How does a protein grip a surface where oily side chains lie among charged ones? This site on a bacterial SnoaL-like domain-containing protein mixes aromatic rings with acidic and basic groups, so a binder must cover the former without leaving the latter cut off from water and unpaired.

Target sequence: MDLDILTQPAVRLAIEALQHGDHAGWMAQFSADATLTDDGLPANFHKFSEHAMGHERFTSIDRVENHGLDVYGGFHSDRWGDFNTYFKFQLDVNGKIRQLDIGQDS

Starting binder, a nanobody: EVQLVESGGGLVQAGGSLRLSCAASGFTVSSYIMGWYRQAPGKQRVVVASINRGGIIPYANSVKGRFTISRDNAKNTVYLQMNSLKPEDTAVYYCARLLNSFLADVDSWGQGTQVTVSS

Numbering is sequential along each chain and follows no antibody scheme. All structures and binding outcomes here are computed by a model, and none is measured in a laboratory.

Q: Is changing binder proline 58 to leucine, in CDR2, likely to make the binder stickier?

A: Yes, it is predicted to be stickier and becomes the running best. Proline touches only target Gln104, while leucine also reaches Trp80 and Phe83, plausibly burying more oily surface. Binder Asn61 and Lys64 gain hydrogen bonds to the target's backbone.

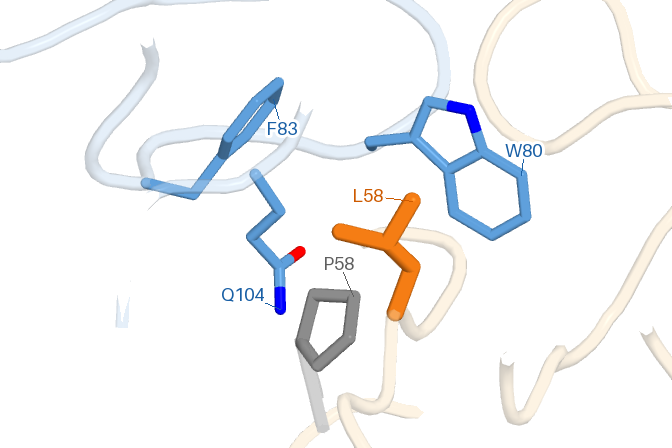
Proline 58 to leucine, with the old side chain gray, the new one orange, and target Trp80, Phe83 and Gln104 blue. These views use one predicted model apiece and draw its polar contacts as dashes; only those that persist from model to model count as bonds in the text.

Q: What is the verdict on binder phenylalanine 102 to isoleucine, in CDR3: tighter, looser or the same?

A: Much tighter in the prediction, and it is kept. Isoleucine gives up target Phe75 but still meets target Asp38, Phe83, Ile102 and Gly103, while binder Leu103 trades target Lys47 for Leu36. The smaller side chain may let the loop settle better.

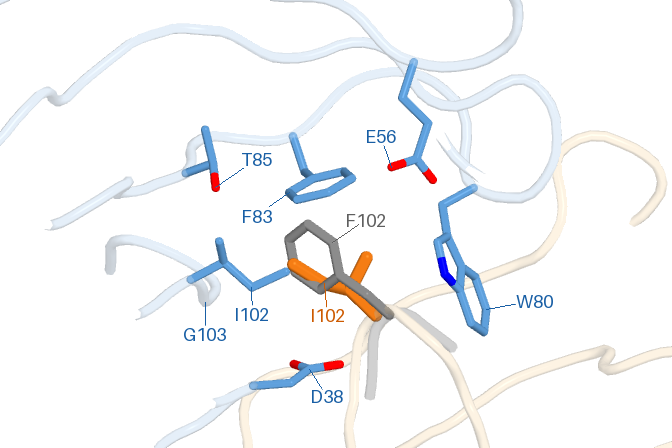
Phenylalanine 102 to isoleucine, near target Asp38, Phe83 and Ile102.

Q: Which binds more strongly, the running best or a mutant changing asparagine 52 to arginine in CDR2 and serine 101 to asparagine in CDR3?

A: The running best is predicted to be far stronger. Both original residues hydrogen-bond to target Asp39, and the mutant cannot be placed reliably. Crowding is possible, but neither substitution can be singled out.

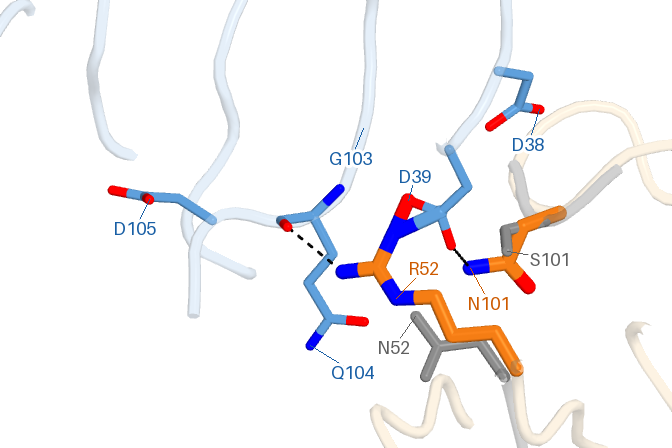
Asparagine 52 to arginine and serine 101 to asparagine, near target Asp38 and Asp39.

Q: Is binder isoleucine 56 to proline, in CDR2, likely to add stickiness?

A: No, predicted binding falls sharply. Either residue touches target Gln104, and binder Ser101 even gains a hydrogen bond to target Asp38, so the contacts do not explain the loss.

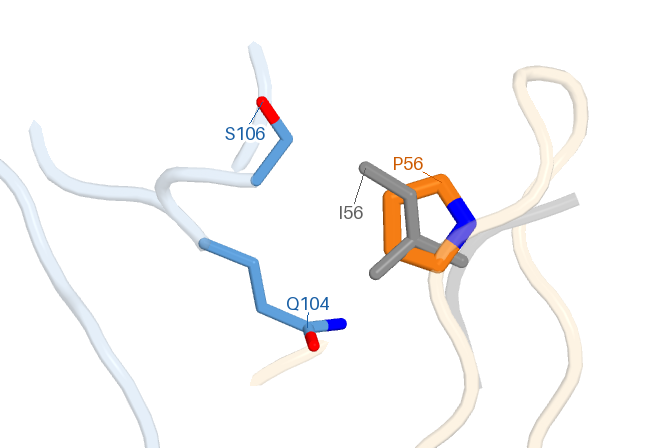
Isoleucine 56 to proline, near target Gln104 and Ser106.

Q: Does binder serine 101 to threonine give tighter, looser or the same binding?

A: About the same in the model, so serine stays. Threonine retains a hydroxyl and the hydrogen bonds to target Asp38 and Asp39. Contacts gained elsewhere bring no evident benefit.

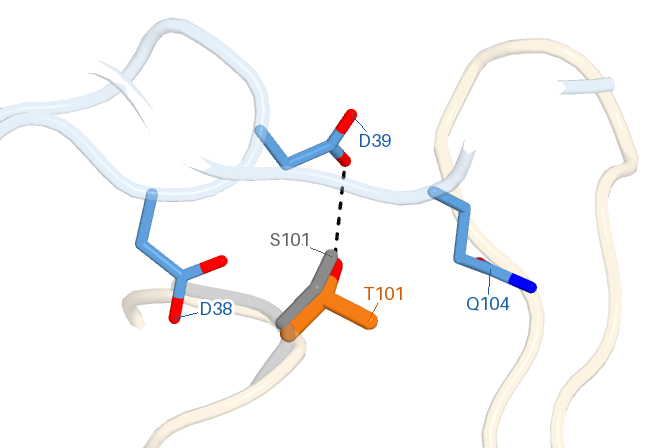
Serine 101 to threonine, near target Asp38, Asp39 and Gln104.

Q: How does changing serine 50 to tyrosine and leucine 58 to tyrosine, both in CDR2, rank against the running best?

A: Its predicted binding is far weaker. Binder Ser50 only grazes target Trp80, while Leu58 rests against it. Two added rings may overfill this space, though the mutant yields no trustworthy complex to inspect.

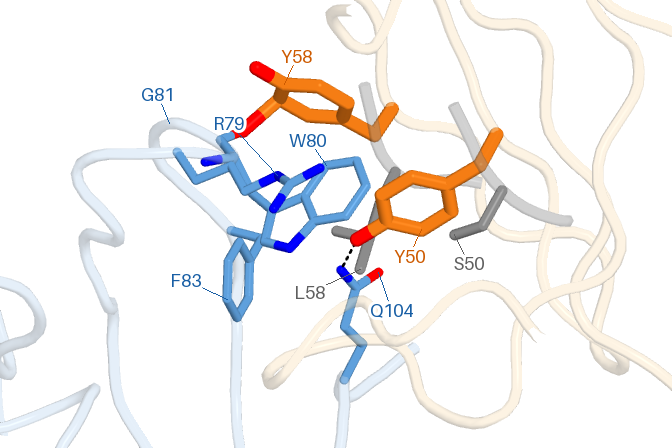
Serine 50 to tyrosine and leucine 58 to tyrosine, near target Trp80 and Phe83.

Q: Are isoleucine 56 to arginine and isoleucine 57 to threonine, together in CDR2, likely to make the binder stickier?

A: Yes, predicted binding improves, and both are carried forward. Arginine keeps contact with target Gln104 and extends to Ser106, polar neighbors that may suit it. Binder residue 57 only brushes Gln104 either way, and binder Ser101 loses its hydrogen bond to target Asp39. This mutant alone cannot divide the credit.

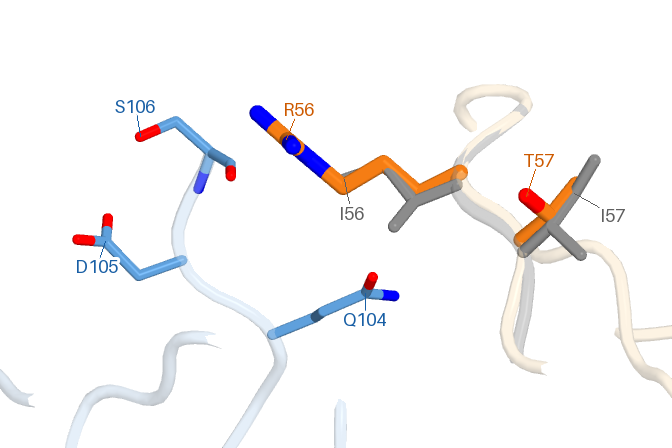
Isoleucine 56 to arginine and isoleucine 57 to threonine, near target Gln104 and Ser106.

Q: What is the verdict on binder leucine 103 to aspartate, in CDR3?

A: Much looser, as modelled. Leucine lies against target Leu36, Asp38 and Phe48. Aspartate keeps only Phe48 of these and brings a negative charge near target Glu56, suggesting both lost burial and repulsion.

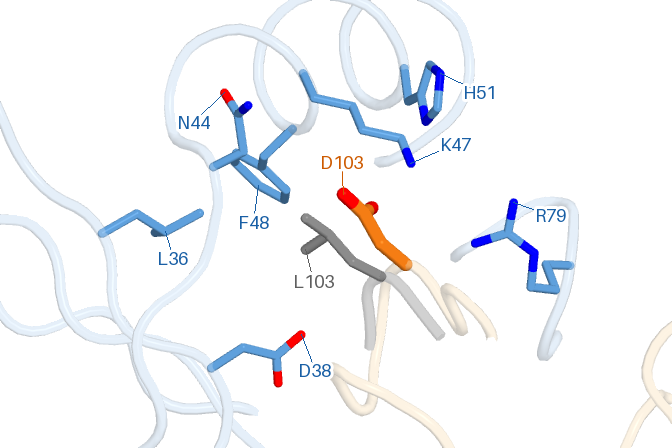
Leucine 103 to aspartate, near target Leu36, Asp38 and Phe48.

Q: Which binds more strongly, the running best or a mutant returning arginine 56 to isoleucine?

A: The running best is expected to be stronger. Isoleucine keeps target Gln104 but loses Ser106. Because binder Thr57 remains, this isolates a contribution from arginine, probably through its longer reach.

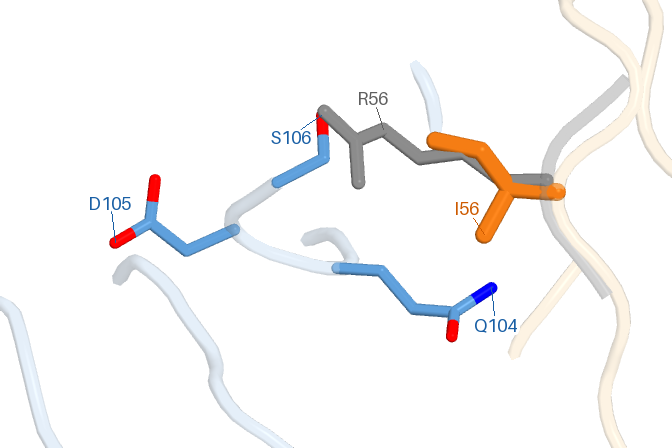
Arginine 56 to isoleucine, near target Gln104, Asp105 and Ser106.

Q: Would asparagine 100 to aspartate with alanine 104 to glutamine, both in CDR3, make the binder stickier?

A: No, it is predicted to be far less sticky. The asparagine touches target Asp38 and Ala43, and the alanine touches target Arg79. An acid beside Asp38 may be repelled, but the mutant's placement is uncertain and either substitution could be responsible.

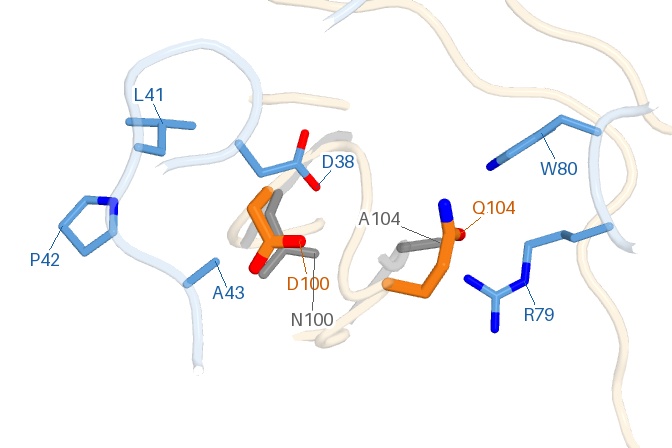
Asparagine 100 to aspartate and alanine 104 to glutamine, overlaid on the earlier pose near target Asp38, Ala43 and Arg79.

Q: Is binding tighter, looser or the same with binder asparagine 52 to tyrosine and asparagine 100 to tyrosine?

A: Far looser in the prediction. The compact amides sit against target Asp39 and Asp38 respectively, where bulky rings may not fit. No dependable arrangement emerges to confirm this.

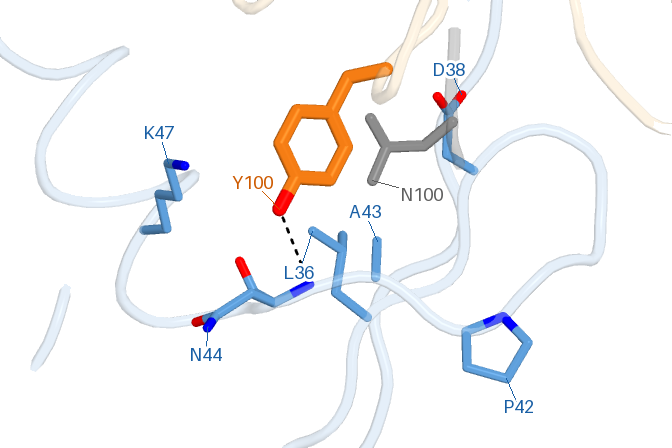
Asparagine 100 to tyrosine, near target Asp38, Pro42 and Ala43.

Q: How does returning binder leucine 58 to proline rank against the running best?

A: It is computed to bind far more weakly. The model no longer settles on a complex, which suggests that leucine's reach to target Trp80 and Phe83 matters.

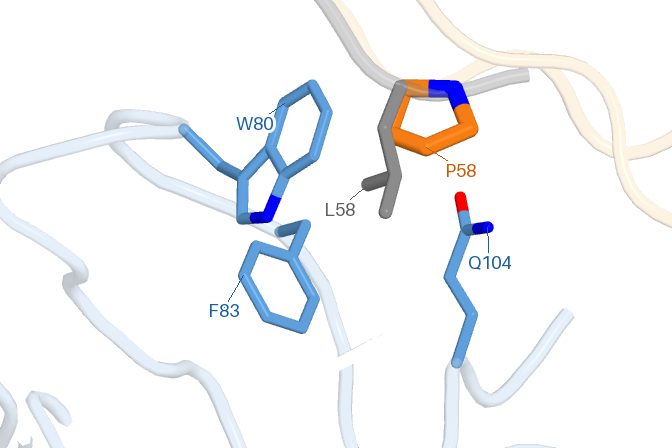
Leucine 58 to proline, overlaid on the earlier pose near target Trp80, Phe83 and Gln104.

Q: Is returning binder isoleucine 102 to phenylalanine likely to add stickiness?

A: No, predicted binding drops steeply. The ring regains target Phe75, but binder Ile33 loses its contact with target Asp39, binder Arg53 its salt bridge to that aspartate, and binder Leu103 its contact with target Leu36. The extra bulk seems to unsettle the surrounding interface.

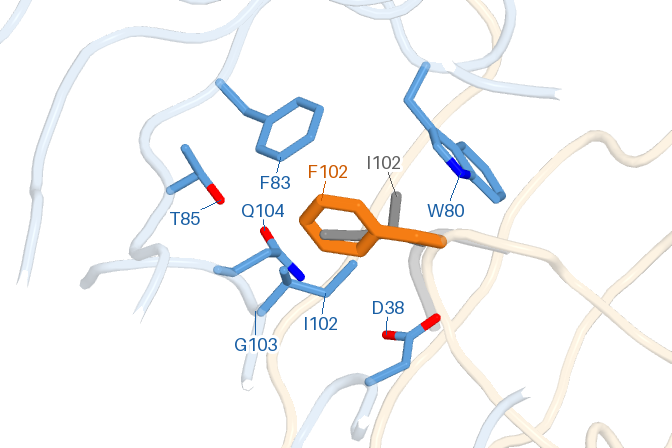
Isoleucine 102 to phenylalanine, near target Asp38, Phe83 and Ile102.

Q: What is the verdict on binder arginine 53 to tyrosine, in CDR2, with leucine 103 to tyrosine?

A: Much looser, by prediction. The pair removes the salt bridge to target Asp39 and enlarges the side chain beside target Leu36 and Phe48. Either could hurt, and the mutant's orientation is unresolved.

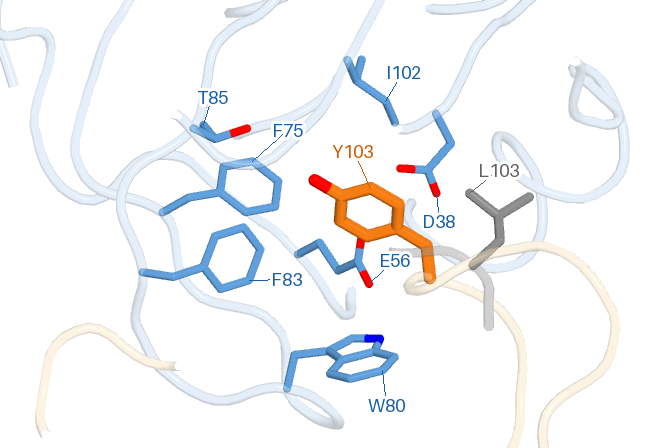
Leucine 103 to tyrosine, with target Asp38, Glu56, Phe75 and Trp80.

Q: Which binds more strongly, the running best or a mutant changing leucine 58 to asparagine?

A: The running best, by a wide predicted margin. Asparagine is close to leucine in size but polar, and no convincing complex results. Target Trp80 and Phe83 probably need an oily partner.

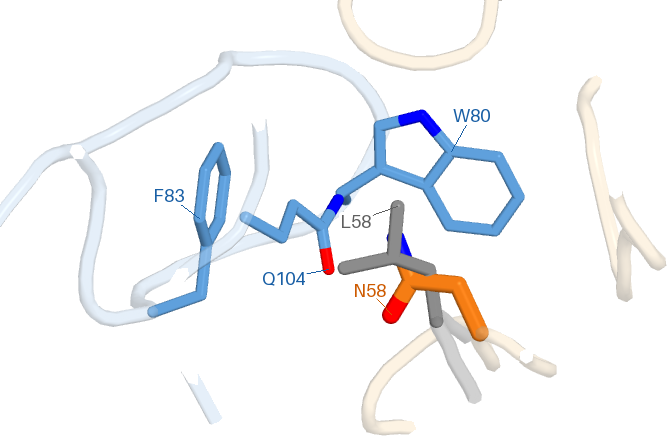
Leucine 58 to asparagine, near target Trp80, Phe83 and Gln104.

Q: Is serine 101 to tyrosine likely to make the binder stickier?

A: No, it is expected to be less sticky. Tyrosine adds a hydrogen bond to target Gln104, but target Asp39 loses its contact with binder Ile33 and its salt bridge with binder Arg53. These losses may outweigh the gain.

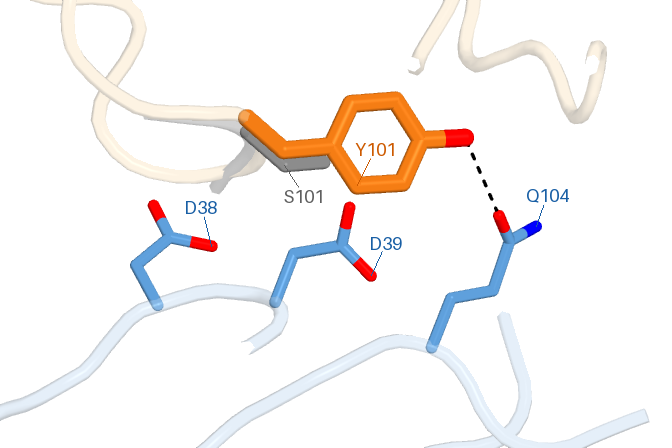
Serine 101 to tyrosine, near target Asp38, Asp39 and Gln104.

The best design overall carries Arg56, Thr57, Leu58 and Ile102. Its interface is modelled with confidence, and its predicted binding is far better than that of the start.

Final sequence: EVQLVESGGGLVQAGGSLRLSCAASGFTVSSYIMGWYRQAPGKQRVVVASINRGGRTLYANSVKGRFTISRDNAKNTVYLQMNSLKPEDTAVYYCARLLNSILADVDSWGQGTQVTVSS

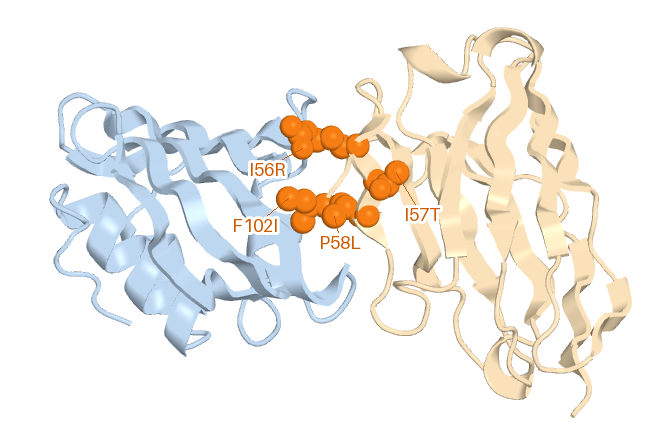
The final complex, with the target pale blue, the binder pale orange and the side chains that differ from the start as orange spheres.

The predictions favor aliphatic side chains at the heart of the interface: binder Leu58 against target Trp80 and Phe83, binder Ile102 against target Phe83 and Ile102, and binder Leu103 against target Leu36 and Phe48. Around these, they favor arginine at binder position 56 and a small hydroxyl side chain at 101. Binder Asn52, Arg53 and Asn100, which face target Asp38 and Asp39, seem worth keeping, although each is changed only alongside another residue. On the binder, the predictions argue against proline at 56 or 58, a polar residue at 58, an acid at 103, and aromatic rings at 101 or 102, where a new contact can cost existing ones.